User: The target is a DUF7734 domain-containing protein from Cyanophyceae.

Target sequence: MSPLALLEAYSRAHPQEVLLVEVRVGEQEEGILIFKGVSSSLTGATVVDADVPLLPEEAMIVAVDRLRSPYNPSAPVYLERGILWEDFQRRCLGVS

Starting nanobody, numbered sequentially like the target: EVQLLESGGGEVQPGGSLRLSCAASGFSIRRTAMHWYRQAPGKQREWVSTILSGGVTMYASSVKGRFTISRDNAKNTLYLQMSSLRAEDTAVYYCAKVVIRVSTGEPTYYWGQGTLVTVKP

The predicted pose of the binder on its target:
């Protein structure tokens, strides 16, 4: 299961939460918001081609923030912040 | 250059309906979270609604069940359908693109000029 698919599965199972995901693509920082299994860019990607994946294959998930839904950018409510991808992945796979 | 242009505001009686539009240029709304905010006279700008890729939506509790956010990716246009309008919905409505630096949580807002909605008492 791809990292994005795992995050989206977690998000579907936790509809009261929003995930903010820190991603590195080469030396560039990217951000993704995930809610109810649906991902959107937070860094303003300019890609207009519907066939281009949201994340390229070289993308590295760095960290995950868990927030209370709904996400208000002016007043976010964090449940957990800065969970390293390896730790989050371990939780999702049931290895604790 | 990011540009957002709202339209569709006006005067309406309580219980009435309006549909707001926001034409976007300089970026694609297809894979970006898009937002509506509003600002009543003398108040801070407040979040109203968000739409994500694939049509998933979020609403402030004050508008949930009455407002519907939507978009037309082919026209690069965001909409807000407002129904059951109340006096407290009177505000200038703004569409927004919000870029979040996830490592800091710091938002950068790109606003339109706004469109005025007045619900007469």
């Amino acid at each position: 299961m791809s990292p994005l698919a795992l995050l989206e599965a977690y998000s579907r199972a936790h509809p009261q939460e929003v995930l903010l995901v820190e991603v590195r693509v080469g030396e560039q920082e990217e951000g993704i918001l995930i809610f109810k299994g649906v991902s959107s860019s937070l860094t303003g990607a300019t890609v207009v081609d519907a066939d281009v994946p949201l994340l390229p294959e070289e993308a590295m998930i760095v960290a995950v923030d868990r927030l209370r839904s709904p996400y208000n950018p002016s007043a976010p409510v964090y449940l957990e912040r800065g969970i390293l991808w390896e730790d989050f992945q371990r939780r999702c796979l049931g290895v604790s | 250059e990011v540009q957002l242009l709202e339209s569709g505001g006006g005067e309406v009686q309580p219980g009435g309906s309006l549909r707001l539009s926001c034409a976007a240029s300089g970026f694609s709304i297809r894979r970006t979270a898009m937002h509506w905010y509003r600002q009543a006279p003398g108040k801070q700008r407040e979040w109203v609604s968000t739409i994500l890729s694939g049509g998933v939506t979020m609403y402030a509790s004050s508008v949930k069940g009455r407002f519907t956010i939507s978009r037309d990716n082919a026209k690069n246009t965001l909409y807000l359908q407002m129904s059951s309008l109340r006096a407290e919905d009177t505000a200038v409505y703004y569409c927004a693109k919000v870029v979040i630096r996830v490592s800091t949580g710091e938002p950068t807002y790109y606003w339109g000029q706004g469109t005025l909605v007045t619900v007469k008492p």

All structures and binding effects here are computed predictions, not experimental findings.

Binder V102, in CDR3, packs against target L20, V21 and E22. Rate V102->Y as positive, negative or null for affinity.

Expert: Negative, the predictions say, so the starting design remains the parent. The mutant has no reliable bound structure. Tyrosine may be too large for the place valine fills on this strand.

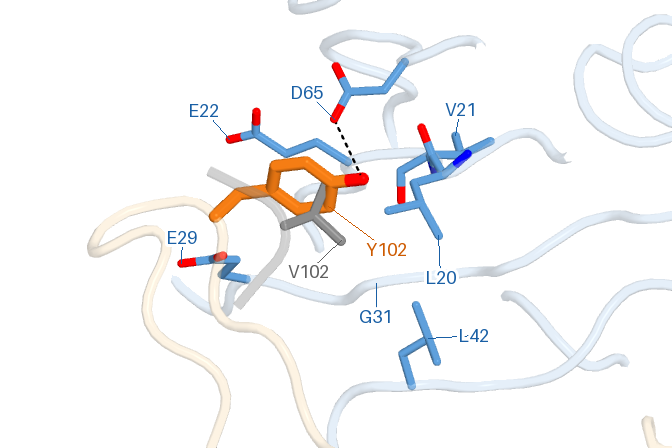
V102->Y, with the old side chain gray, the new one orange and target residues, including L20, V21 and E22, blue. These views use one predicted model apiece and draw its polar contacts as dashes; only those that persist from model to model count as bonds in the text.

User: Its neighbour R101 forms a salt bridge with target E29. Does R101->Y weaken the interaction?

Expert: Yes, the modelled interaction weakens. The new contacts are uncertain, but tyrosine has no positive charge to pair with E29, which probably matters.

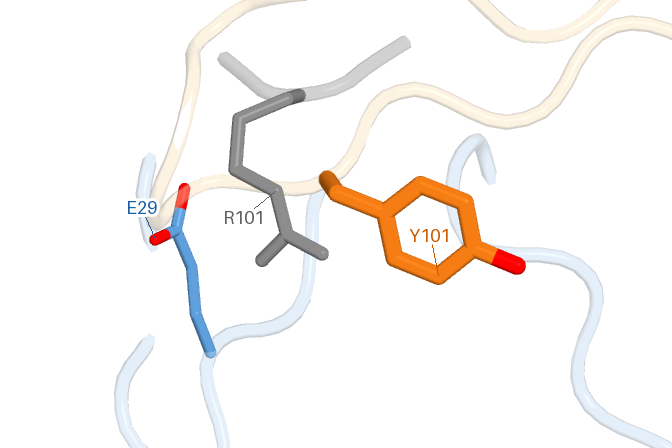
R101->Y laid onto the parent's pose, with target E29.

User: G105 in CDR3 only grazes target Y78 and R81. After G105->E, does binding go down?

Expert: Yes, it is predicted to go down. There is no trustworthy pose to explain why, though the loop may need glycine's flexibility or small size.

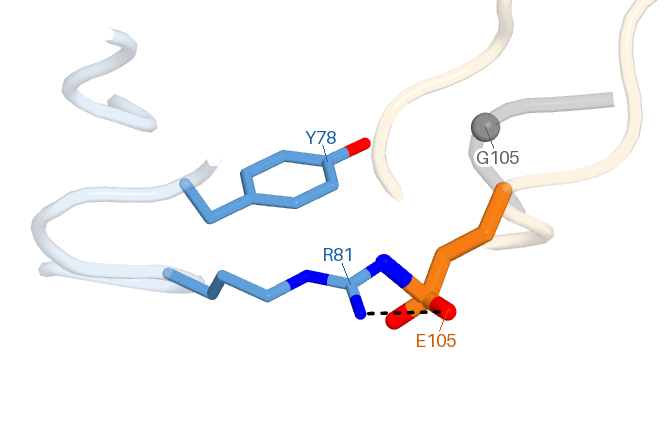
G105->E with target Y78 and R81.

User: Can you tell me whether R101->Q, again replacing the salt-bridge partner of target E29, damages the interface?

Expert: Yes, binding is expected to suffer. This mutant cannot be placed reliably either. Glutamine is polar but neutral, so both replacements of R101 suggest that its charge counts.

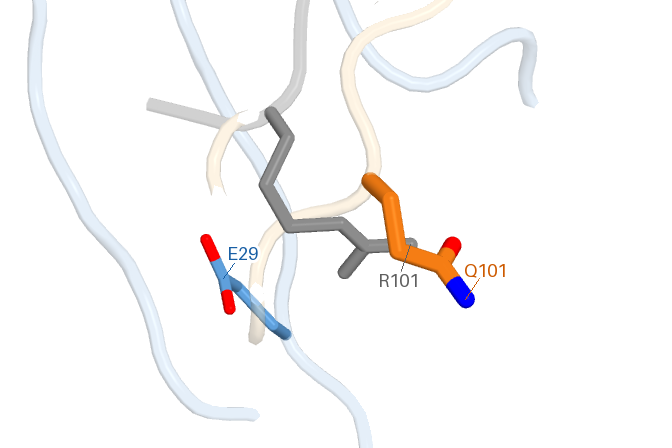
R101->Q laid onto the parent's pose, with target E29.

User: T32 in CDR1 makes only light contact with target S40 and S41. Compare T32->I with the parent: which binds more tightly?

Expert: The mutant, by a large predicted margin, and it becomes the parent. I32 packs against target S41, while binder L52 shifts its packing from target S40 to V38. Isoleucine keeps threonine's branched shape, and its larger, nonpolar side chain probably closes a gap.

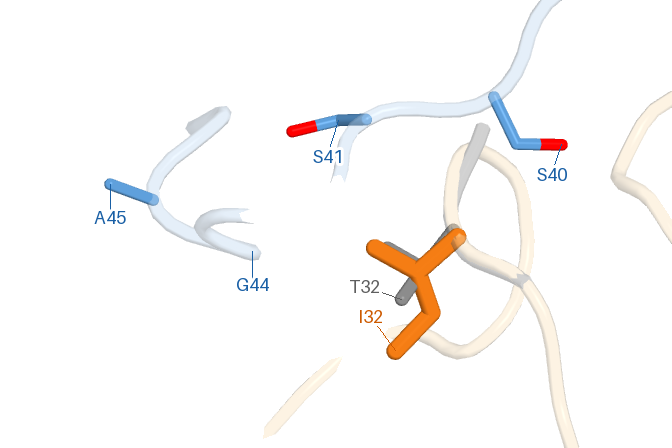
T32->I with target S40, S41, G44 and A45.

User: V98 in CDR3 rests on target P73. Is the V98->Y mutant a poorer binder than the parent?

Expert: Yes, a far poorer one in the predictions. Y98 reaches target Y71 as well as P73, but binder W47 loses target N72 and binder M58 loses Y71. The ring seems to disturb how neighbouring residues hold this target loop.

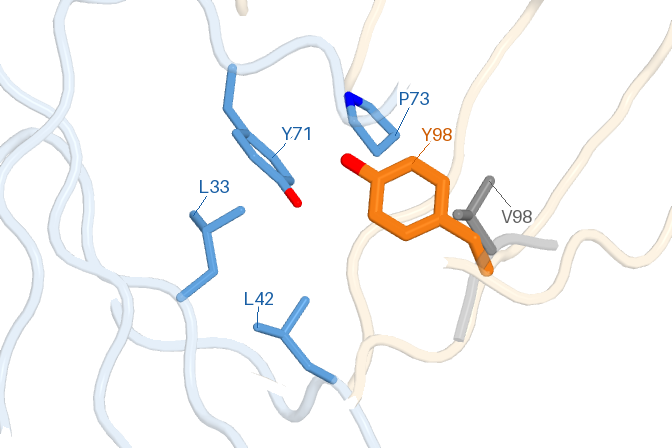
V98->Y with target L33, L42, Y71 and P73.

User: In this parent, S103 of CDR3 just brushes target E22, E29 and R81. Rate S103->N as positive, negative or null for affinity.

Expert: Strongly negative, as computed. No dependable pose emerges, so the cause is unclear, but this turn of the loop may have room only for a small side chain.

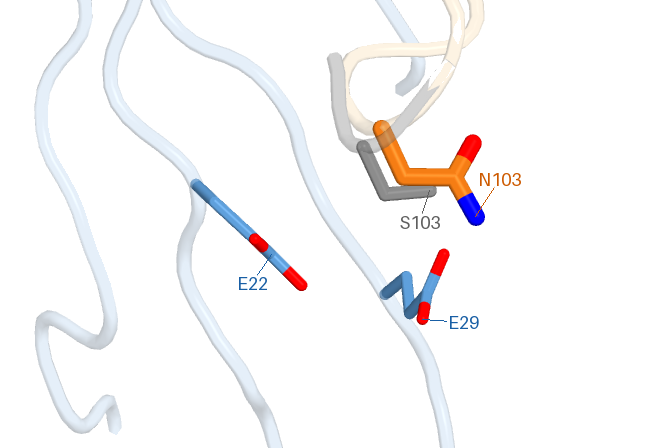
S103->N with target E22 and E29.

User: Back at binder V102, which lies on target L20, V21 and E22, does V102->W weaken the interaction?

Expert: Yes, it is predicted to weaken it. W102 keeps those contacts, adds target E29 and G31, and hydrogen-bonds to E29 through its backbone. However, binder T104 and Y109 lose their hydrogen bonds to target R81 and S74. Fitting the large ring probably displaces the rest of CDR3.

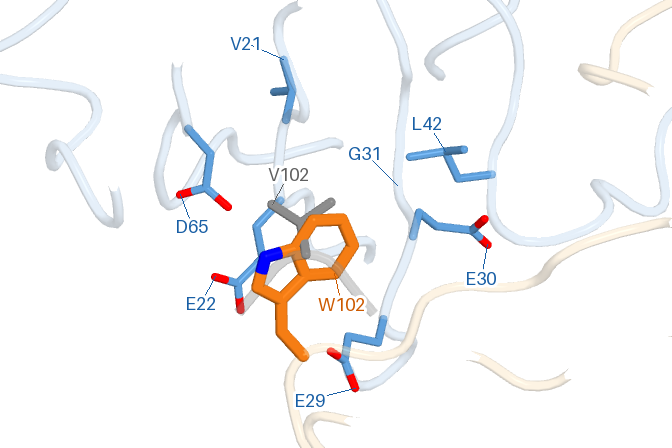
V102->W, with the parent laid onto the new pose, near target V21, E22, E29 and G31.

User: S53 in CDR2 hydrogen-bonds to target S39 and S40. I100 in CDR3 packs against target L42 and pairs with its backbone. After S53->T and I100->F together, does binding go down?

Expert: No, predicted binding goes up instead, and this mutant becomes the parent. Those hydrogen bonds persist, T53 adds packing on target V38, and F100 reaches target L20. Binder H35 also gains target Y71 and P73, and binder Y37 bonds to target S74, although CDR2 loses some other packing. Both larger side chains plausibly cover more nonpolar surface, but this pair cannot separate their contributions.

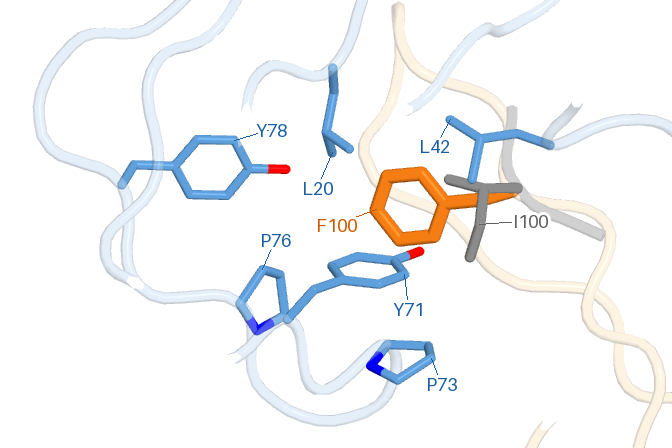
I100->F with target L20, L42, Y71 and P73.

User: Binder F100 now touches target L20 and L42. Can you tell me whether F100->M damages the interface?

Expert: Yes, modelled binding suffers. M100 retains the packing and backbone bond with L42 but misses L20, and binder H35 loses target Y71. A broad, rigid ring appears to fill this hydrophobic patch better than a flexible chain.

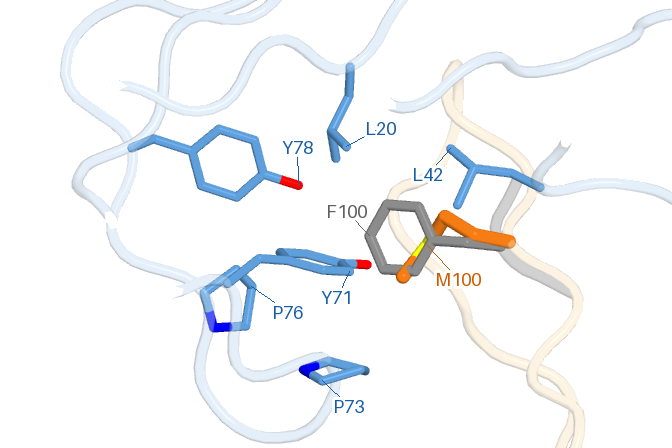
F100->M with target L20, L42, Y71 and P73.

User: The backbone of T104 in CDR3 hydrogen-bonds to target R81. Which binds more tightly, the T104->K mutant or the parent?

Expert: The parent is predicted to, by far. K104 finds no lasting contact, and other losses include the salt bridge from binder R101 to target E29. A positive charge near R81 may be repelled, unsettling the loop.

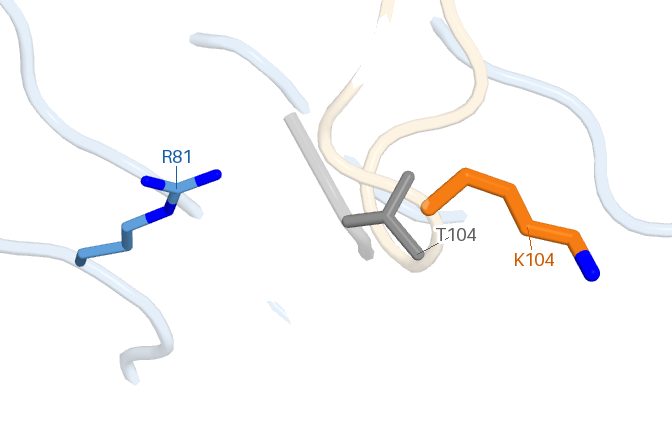
T104->K with target R81.

User: R30 in CDR1 bonds to the backbone of target V48 and D49 and packs against A50, while G54 in CDR2 hardly meets target V38. Is the mutant with R30->I and G54->E a poorer binder?

Expert: No, it is computed to be about equivalent, and the parent stays. I30 trades arginine's contacts for packing on V48, and E54 remains at the fringe of V38. Nonpolar packing may compensate for the lost bonds, or the two mutations may offset each other.

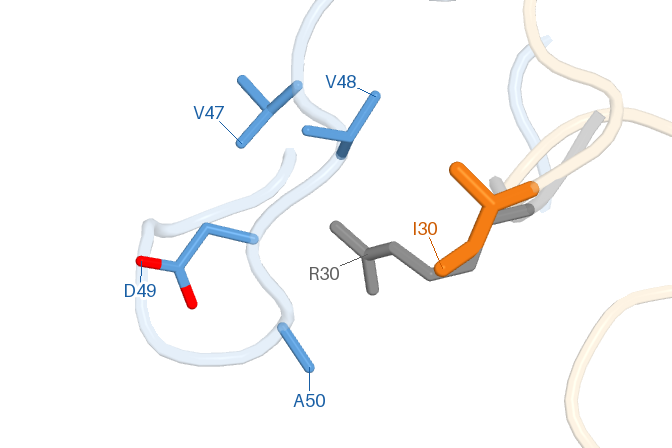
R30->I with target V47, V48, D49 and A50.

User: Binder R30 therefore still holds that target loop, and Y109 in CDR3 hydrogen-bonds to target S74. Rate R30->K with Y109->H as positive, negative or null for affinity.

Expert: Strongly negative in the predictions, with no convincing bound arrangement. The shorter side chains might fail to reach their hydrogen-bond partners, but neither mutation can be blamed individually.

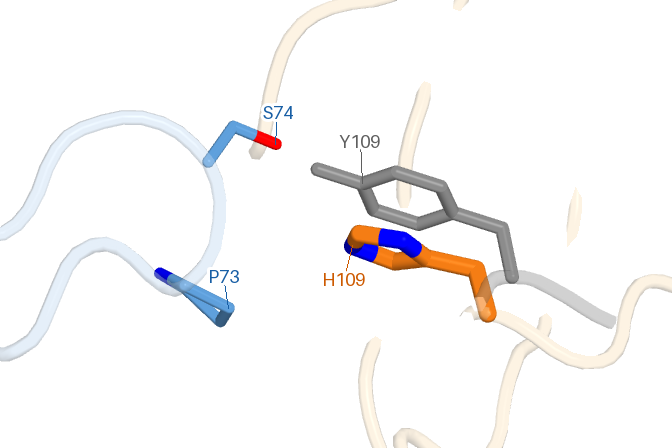
Y109->H with target P73 and S74.

User: L52 in CDR2 sits against target L33 and F35, and binder V98 against target P73. Do L52->Q and V98->M together weaken the interaction?

Expert: Yes, the modelled interaction weakens greatly. Q52 bonds to the backbone of target L33 and V38 but leaves F35. M98 moves from P73 to target L42 and T43, and binder H35 loses target Y71 and P73. New hydrogen bonds apparently cannot repay the lost hydrophobic packing, though either mutation could be responsible.

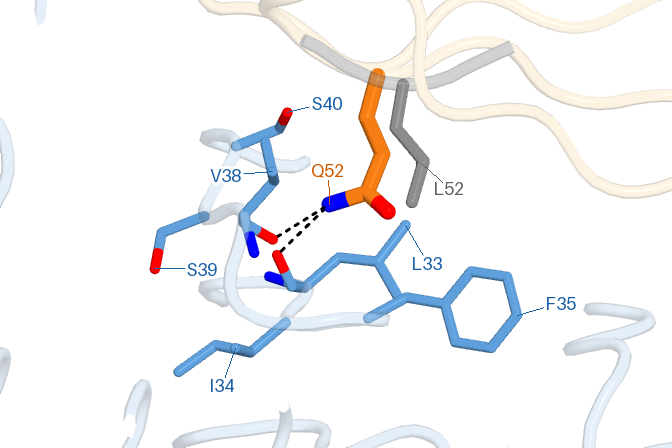
L52->Q with target L33, F35, V38 and S40.

User: After L52->I alone, at that same contact with target L33 and F35, does binding go down?

Expert: No, it is expected to go up, making this the new parent. I52 touches the same residues, and binder F100 gains target P76. Isoleucine's branching may fit the hydrophobic strand more snugly, though the local contacts do not show why.

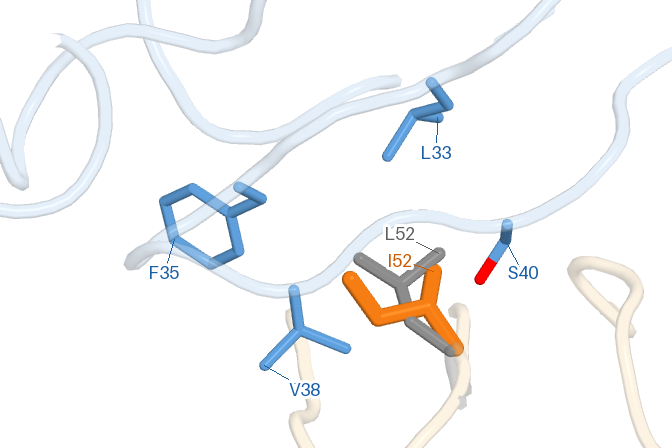
L52->I with target L33, F35, V38 and S40.

User: Binder S103 now hydrogen-bonds to target E29 through both backbone and side chain. Can you tell me whether S103->M damages the interface?

Expert: Yes, predicted binding suffers badly. M103 switches to target E22, binder V102 loses its backbone bond to E29, and binder F100 loses packing on target L42 and P76. As with asparagine, a larger residue seems unable to stand in for serine's compact hydroxyl.

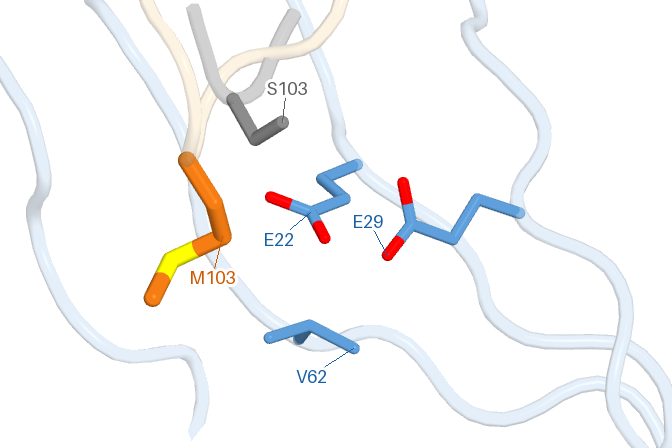
S103->M with target E22, E29 and V62.

User: Binder I32 contacts target S41, while binder V102 lies along target L20, V21 and E22 and bonds to E29. Is the mutant with I32->Y and V102->H a poorer binder?

Expert: Yes, far poorer as modelled. Both positions keep their contacts, and H102 adds a hydrogen bond to target D65, but binder R101 loses its salt bridge and binder F100 loses target P76. That fits the other rings tried at 102, although Y32 may contribute.

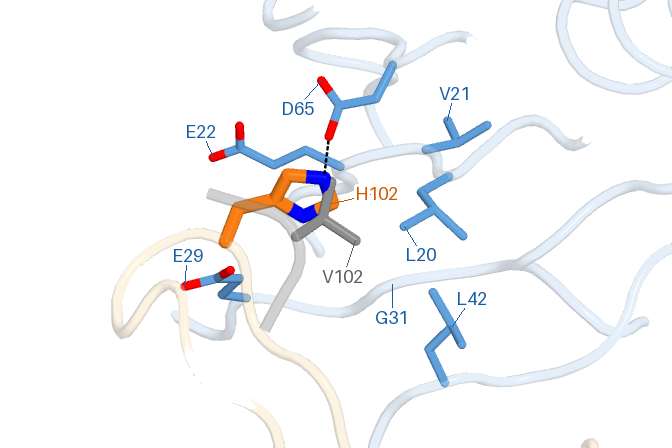
V102->H with target L20, V21, E22, E29 and D65.

User: R31 in CDR1 pairs backbone to backbone with target S41, and its side chain reaches target A50, V52 and L54. Which binds more tightly, the R31->N mutant or the parent?

Expert: Neither; they look equivalent in the predictions, so the parent stays. N31 keeps only the backbone bond to S41, suggesting that arginine's side-chain contacts add little overall.

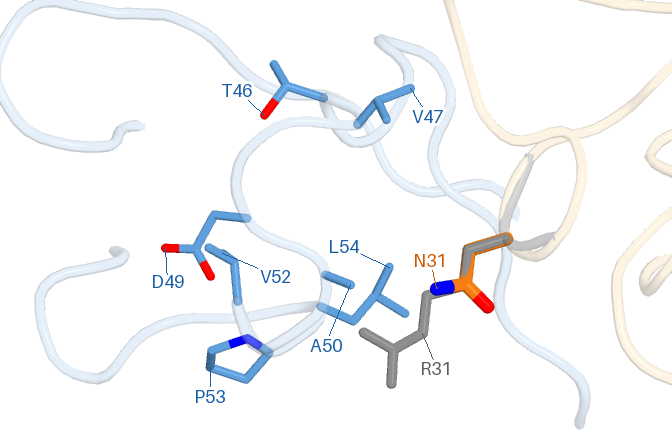
R31->N with target A50, V52, P53 and L54.

User: Which design is best overall?

Expert: The one carrying T32->I, L52->I, S53->T and I100->F, which is predicted to bind far better than the start, with a confidently modelled interface.

Final sequence: EVQLLESGGGEVQPGGSLRLSCAASGFSIRRIAMHWYRQAPGKQREWVSTIITGGVTMYASSVKGRFTISRDNAKNTLYLQMSSLRAEDTAVYYCAKVVFRVSTGEPTYYWGQGTLVTVKP

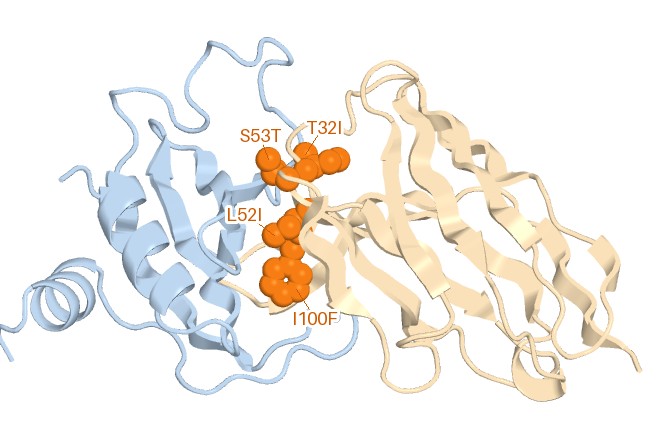
The final complex, with the target pale blue, the binder pale orange and side chains that differ from the start as orange spheres.

User: What does this target want from a binder?

Expert: The predictions favor closely fitted nonpolar side chains: binder I32 on target S41, binder I52 on target L33 and F35, and an aromatic ring at binder 100 among target L20, L42, Y71 and P76. Binder T53 fits beside target V38 to S40, though its benefit is not isolated.

In CDR3, they favor positive R101 and small, polar S103 facing target E29, compact valines at 98 and 102, and keeping T104 and G105 near target R81. Binder position 31 tolerates asparagine, while the evidence at 30 is mixed and comes only from paired mutations.

They argue against rings at binder 98 or 102, a neutral residue at 101, bulk at 103, lysine at 104 and glutamate at 105. Extra contacts at one position tend not to help when they cost CDR3 or its neighbours their hold on the target.